Scientist: The target is a surface-adhesin protein E-like domain-containing protein from Acinetobacter: MKKIILICITTMLSQYALAENWKFIVKDEDGSFYLDTDRIVKKDKTVNYWAKFVADADSEELDMKKGDYTLSHNLDQCADRTTNITLVEDYKKNGQLINSDPQDSDPSNIDDDEINLAFFKVVCK

The starting design is a 65-residue minibinder: PTLSSFFMRFYQLGLQYNRAVEEIERTGDVEKYGPIVEKVLRLFDKTSREFEAFLRERAAEKRGQ

The predicted pose of the binder on its target:
Amino acid sequence: MKKIILICITTMLSQYALAENWKFIVKDEDGSFYLDTDRIVKKDKTVNYWAKFVADADSEELDMKKGDYTLSHNLDQCADRTTNITLVEDYKKNGQLINSDPQDSDPSNIDDDEINLAFFKVVCK
Amino acid sequence: PTLSSFFMRFYQLGLQYNRAVEEIERTGDVEKYGPIVEKVLRLFDKTSREFEAFLRERAAEKRGQ
């Protein structure tokens, strides 16, 4: 009884965690970038968020076809104006997960990149 | 183009390279995977040249500011 109830609660929470709200932020020559406004987590002066990149055309360099997408988990240090990615997930446009790759990247300056700056202006306001 | 877009391109090329090399090591099928490695190396070279041009253009913009 208790074990079954816990499994049901976990399953229901997982379904709600998949309910996403993607807001368009910016685009470049390869595709469009979105922010999940339902998964912005502010703690101290750090902001965690999920970004989606959707390919607007086929790209051999990105190993993507049009409509394929990546999700990235990002950490912004709002006071330092830095950002880094902690996880990258690659998907086919039908939602099939192709790759999930934890990242150990050093923080980089937000001001050096138009994409990172666009996200910063939304999440660190 | 942005630094982020070049990072994404280099990252994905690295994954393609590593996967193809790993399959060669596992299966010995150089005929199937060798052409993939060669294509990835050409794309890496092309992307590297584009990145170098991007860095030169950005440096010129900062001097003009």
């Amino acid at each position: 009884m208790k074990k079954i109830i816990l499994i049901c609660i976990t399953t229901m929470l997982s379904q709600y965690a998949l309910a996403e709200n993607w807001k368009f932020i910016v685009k470049d020559e390869d595709g469009s970038f979105y922010l999940d406004t339902d998964r912005i987590v502010k703690k101290d002066k750090t902001v965690n968020y999920w970004a989606k990149f959707v390919a607007d055309a086929d790209s051999e360099e990105l190993d993507m076809k049009k409509g394929d997408y990546t999700l990235s988990h990002n950490l912004d240090q709002c006071a330092d104006r830095t950002t880094n990615i902690t996880l990258v997930e690659d998907y086919k446009k039908n939602g099939q997960l192709i790759n999930s790759d934890p990242q150990d990247s050093d923080p980089s300056n937000i001001d050096d990149d138009e994409i990172n700056l666009a996200f910063f202006k939304v999440v660190c306001k | 183009p942005t630094l982020s877009s070049f990072f994404m391109r280099f990252y994905q090329l690295g994954l393609q390279y590593n996967r193809a090399v790993e399959e060669i090591e596992r299966t010995g099928d150089v005929e199937k995977y060798g052409p993939i490695v060669e294509k990835v190396l050409r794309l890496f070279d092309k992307t590297s040249r584009e990145f170098e041009a991007f860095l030169r253009e950005r440096a010129a913009e900062k001097r003009g500011q």

How does it sit?

Colleague: Every structure and outcome here is computed; none comes from measurement. Two binder helices face an acidic surface. On helix 1, M8 rests against target F33, F53 and L62, while R9 pairs with target E29 and D30. Helix 2 meets the target's E60–E61 loop, and the binder's N-terminus lies by target D112 and D113.

Scientist: What verdict would you give Q12Y, S48A and A59E together?

Colleague: Favourable; predicted binding rises greatly. On helix 1, Y12 keeps glutamine's contact with target L62 and hydrogen bond to D90, and adds packing against D90. Positions 48 and 59, on helix 2, make no lasting target contact before or after. The aromatic ring may help, but this step cannot separate the mutations. All three enter the template, the best design so far, on which each step builds.

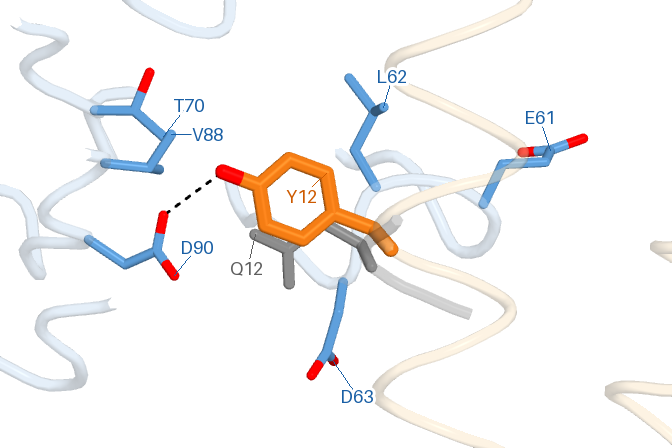
Q12Y near target L62 and D90, with the old side chain gray, the new one orange and target residues blue. These views use one predicted model apiece and draw its polar contacts as dashes; the discussion ignores those that don't recur across predictions.

Scientist: Would L3K disrupt binding?

Colleague: Yes, severely, in the prediction. At the start of helix 1, L3 touches target D112 and D113, and its backbone hydrogen-bonds to D113. Lysine gains a salt bridge to D112 but loses the D113 contacts, apparently a poor trade.

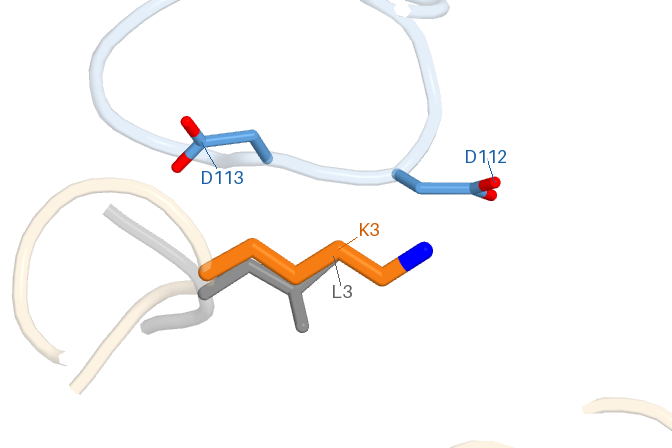
L3K beside target D112 and D113.

Scientist: Tell me if M8L, R9N and L13K together compromise binding.

Colleague: Yes, predicted binding is badly compromised. These helix 1 mutations alter M8's hydrophobic contact, remove R9's charge and replace L13, which lies against target E61. The variant cannot be placed reliably, and no single mutation can be blamed.

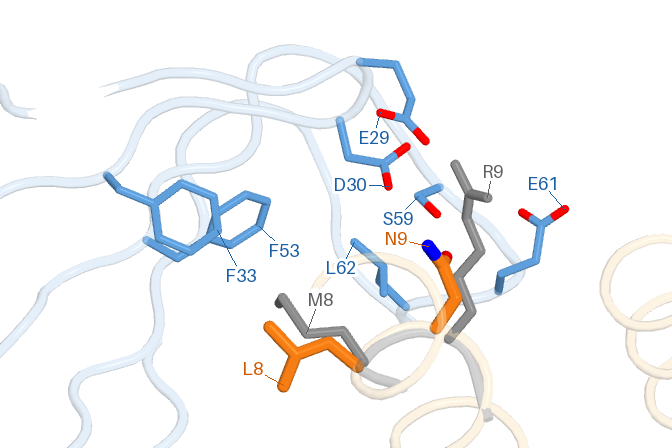
M8L and R9N overlaid on the template's pose, near target E29, D30, F33 and F53.

Scientist: Does combining L3A, Y12H and K46L weaken or strengthen the association?

Colleague: It is predicted to weaken it greatly. Positions 3 and 12 get smaller side chains, and leucine cannot keep the salt bridge from helix 2's K46 to target E61. Any of these could matter; the new contacts are uncertain.

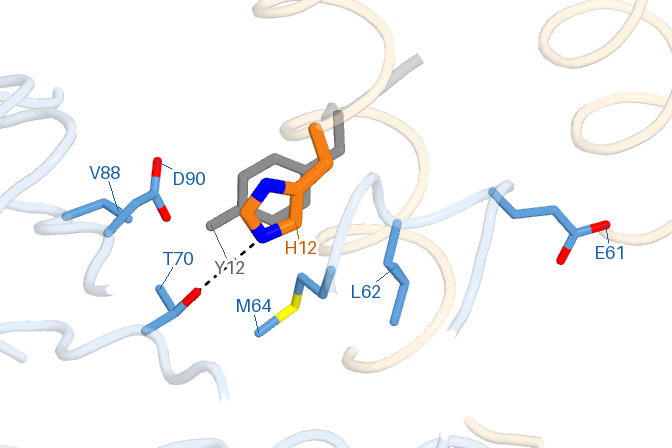
Y12H near target L62 and D90.

Scientist: Relative to the template, is Y11I a tighter or a looser binder?

Colleague: Much looser, as modelled. Y11, on helix 1, hydrogen-bonds to D101 on a target strand. Isoleucine has no hydroxyl to offer, which may explain why no dependable arrangement emerges.

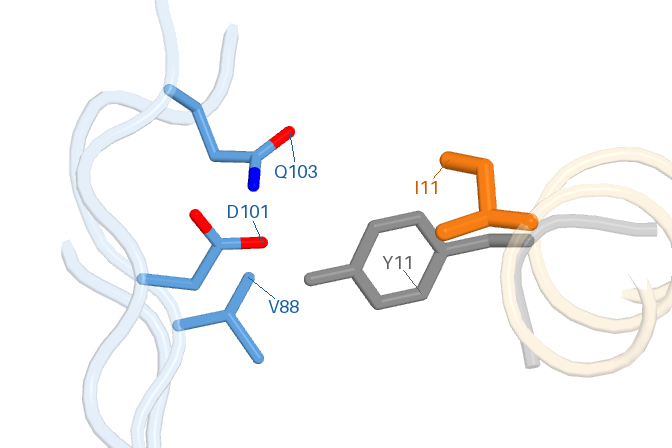
Y11I overlaid on the template's pose, near target V88, D101 and Q103.

Scientist: What is your verdict on L43R?

Colleague: Unfavourable; predicted binding drops sharply. L43, on helix 2, leans against target E60. Arginine would seem to suit that acidic loop, yet the variant has no clear placement. Perhaps leucine's fit matters more than charge.

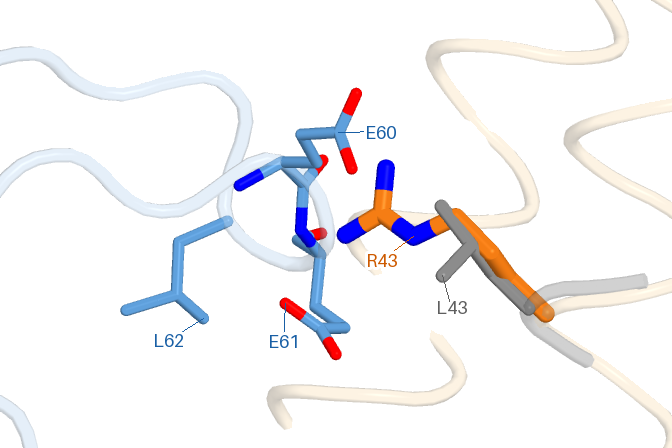
L43R overlaid on the template's pose, by target E60, E61 and L62.

Scientist: Would R58L disrupt binding?

Colleague: Yes, a large loss is expected. R58, on helix 2, hydrogen-bonds to the backbone of target D112, whereas leucine makes no lasting contact. Hydrogen bonds from binder T2 and L3 to target D113, and binder S5 to target E29, also disappear, suggesting that R58 steadies this end of the interface.

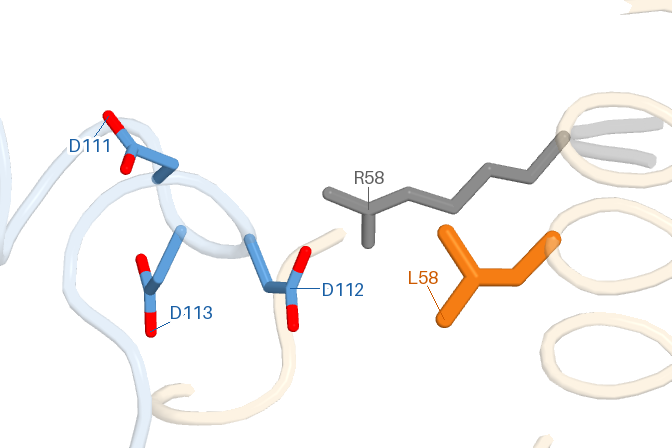
R58L near target D111, D112 and D113.

Scientist: Tell me if Y11R compromises binding.

Colleague: Yes, heavily, by prediction. Arginine could in principle pair with target D101, as tyrosine does, but no trustworthy pose supports that. Being able to donate a hydrogen bond seems insufficient here.

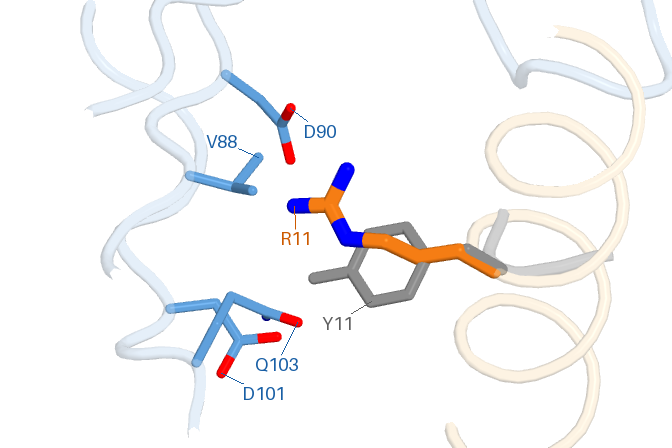
Y11R overlaid on the template's pose, near target D90 and D101.

Scientist: Does L43Y weaken or strengthen the association?

Colleague: It greatly weakens the modelled association. The ring may be too bulky where leucine meets target E60, though its own contacts are unresolved.

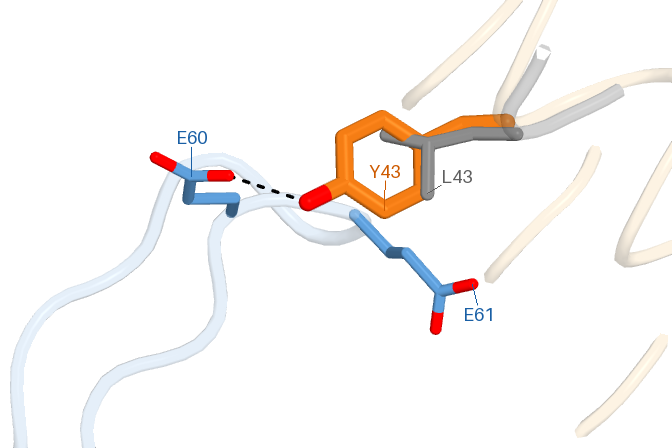
L43Y beside target E60 and E61.

Scientist: Is a variant with T2V, L3K and Y11K tighter or looser than the template?

Colleague: Far looser in the prediction, with no reliable placement. T2, in the binder's opening loop, hydrogen-bonds to target D113 and touches E114 and I115. Valine removes its hydroxyl, and Y11K replaces target D101's partner. L3K already does poorly alone, so the others' share is unclear.

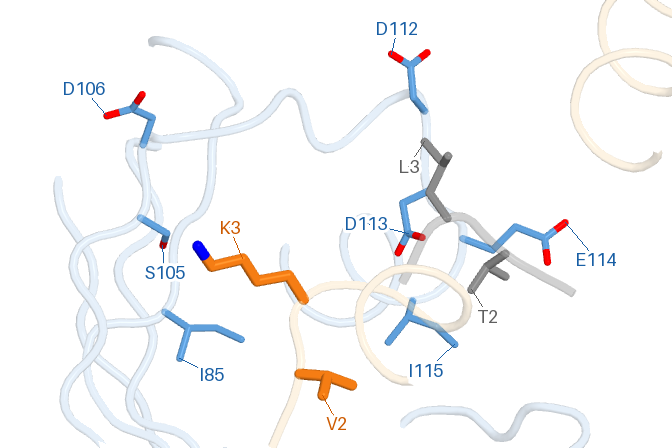
T2V and L3K overlaid on the template's pose, near target D112 through I115.

Scientist: How would you judge Y11L?

Colleague: Unfavourable; computed binding falls steeply. Leucine is hydrophobic but cannot reproduce tyrosine's hydrogen bond to target D101. That is a plausible cause, although the variant's pose is uncertain.

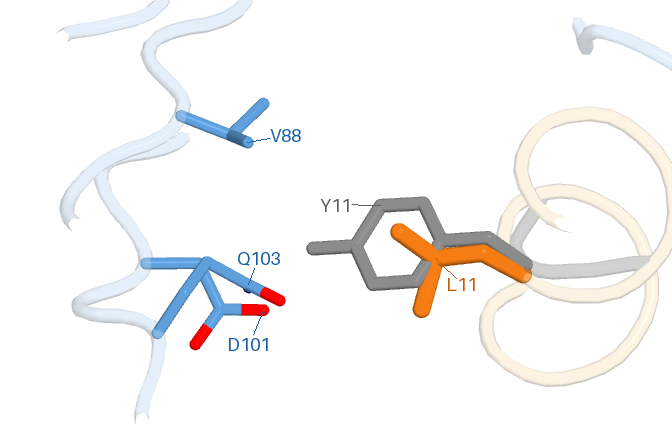
Y11L overlaid on the template's pose, near target V88, D101 and Q103.

Scientist: Would K39N disrupt binding?

Colleague: Yes, predicted binding suffers greatly. In the template, K39 on helix 2 forms a salt bridge with target E60. Shorter, neutral asparagine cannot supply that attraction, which may be why the variant finds no convincing position.

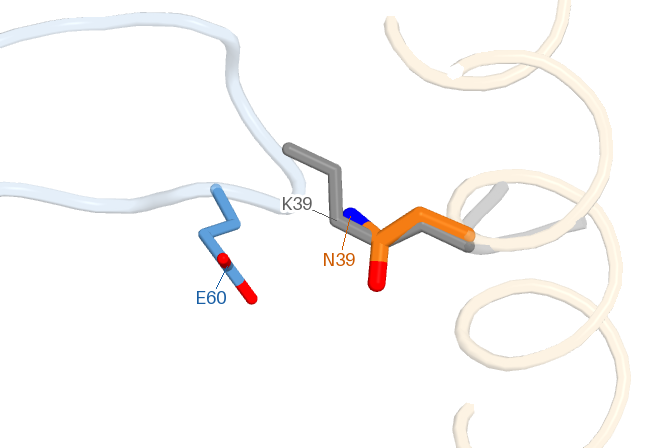
K39N beside target E60.

Scientist: Tell me if L43E compromises binding.

Colleague: Yes, seriously, according to the prediction. It puts an acid where leucine touches target E60. Repulsion could contribute, but the new contacts are unknown, and the losses with arginine and tyrosine suggest a broader preference for leucine's nonpolar shape.

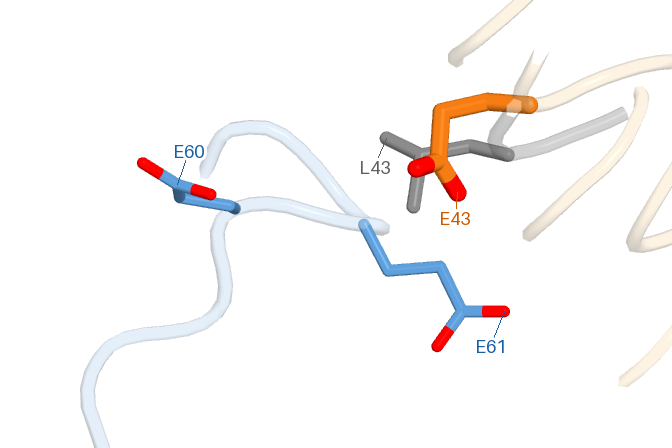
L43E beside target E60 and E61.

Scientist: Does R9H weaken or strengthen the association?

Colleague: It is expected to weaken it sharply. R9 forms salt bridges with target E29 and D30 while lying against E61 and L62. Histidine is shorter and mostly neutral, so probably cannot do the same job; its placement is unresolved.

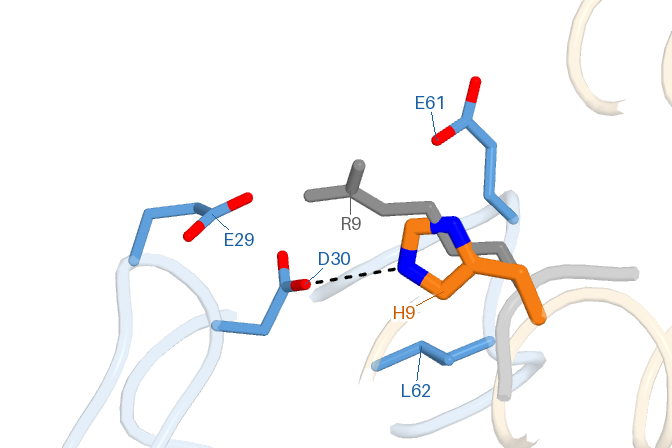
R9H among target E29, D30, E61 and L62.

Scientist: Relative to the template, is M8R tighter or looser?

Colleague: Tighter, as predicted. Methionine touches target F33, F53 and L62. Arginine gives up F53, keeps F33 and L62, and adds a salt bridge to D28 on a target strand. Its hydrocarbon stem plausibly stands in for methionine while its charged tip reaches the acid. Binder S4 loses contact with target I115, and binder S5 its hydrogen bond to target E29, but M8R joins the template.

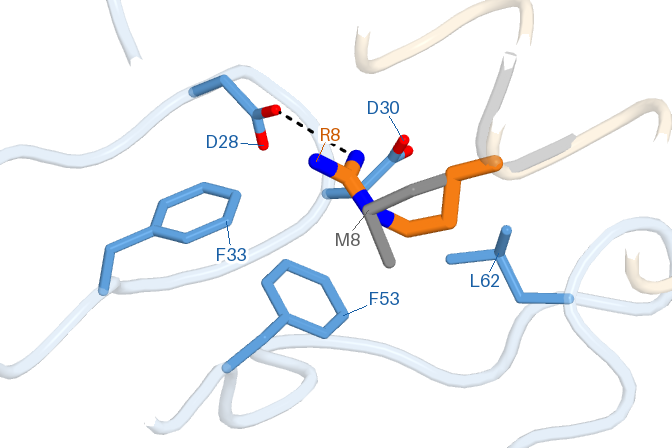
M8R among target D28, F33, F53 and L62.

Scientist: What verdict would you give T2H, Y11L and Q16H together?

Colleague: Unfavourable; predicted binding falls far below the new template's. Q16, on helix 1, hydrogen-bonds to the backbone of target E60 and E61, while binder T2 and Y11 bond to target D113 and D101, respectively. The replacements cannot be positioned with confidence. Y11L alone hurts the earlier template, so neither histidine can be judged separately.

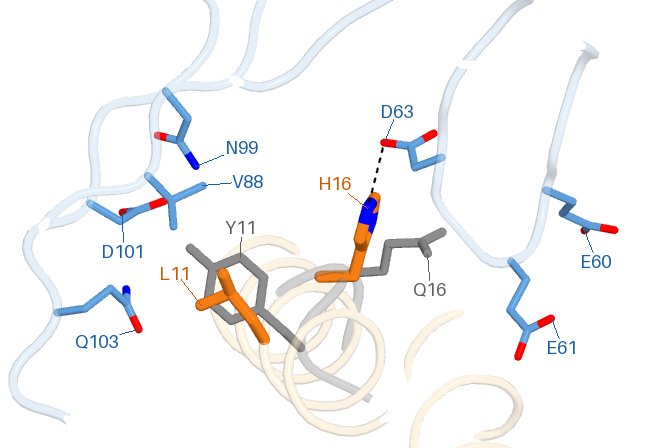
Q16H and Y11L near target E60, E61, D63 and D101.

Scientist: Which design comes out best overall?

Colleague: The one carrying M8R, Q12Y, S48A and A59E. Its interface is modelled confidently, and it is predicted to bind far better than the start: PTLSSFFRRFYYLGLQYNRAVEEIERTGDVEKYGPIVEKVLRLFDKTAREFEAFLREREAEKRGQ

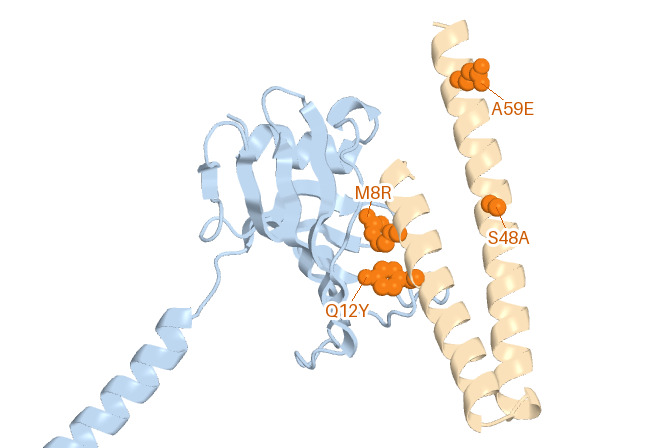
The final complex, with the target pale blue, the binder pale orange and side chains that differ from the start as orange spheres.

Scientist: What does this target want from a binder?

Colleague: The predictions favour well-placed positive charges: binder R8 at target D28, R9 at E29 and D30, K39 at E60, K46 at E61, and R58 at D112. They favour tyrosines at binder positions 11 and 12, hydrogen-bonding to target D101 and D90, and leucines at 3 and 43 for packing. Binder residues 2 to 4 hydrogen-bond to target D113, while binder L13 and Q16 meet the target's E60–E61 loop. Support for positions 2, 12, 13, 16 and 46 comes only from contacts and combined mutations, and position 4 is untested.

They argue against removing the charge at binder positions 9, 39 or 58, exchanging Y11 for an aliphatic side chain, or putting tyrosine or glutamate at 43. Nor is positive charge welcome everywhere on this acidic surface, as L3K, Y11R and L43R show. It appears to help where a side chain can reach an acid while preserving most of the existing packing.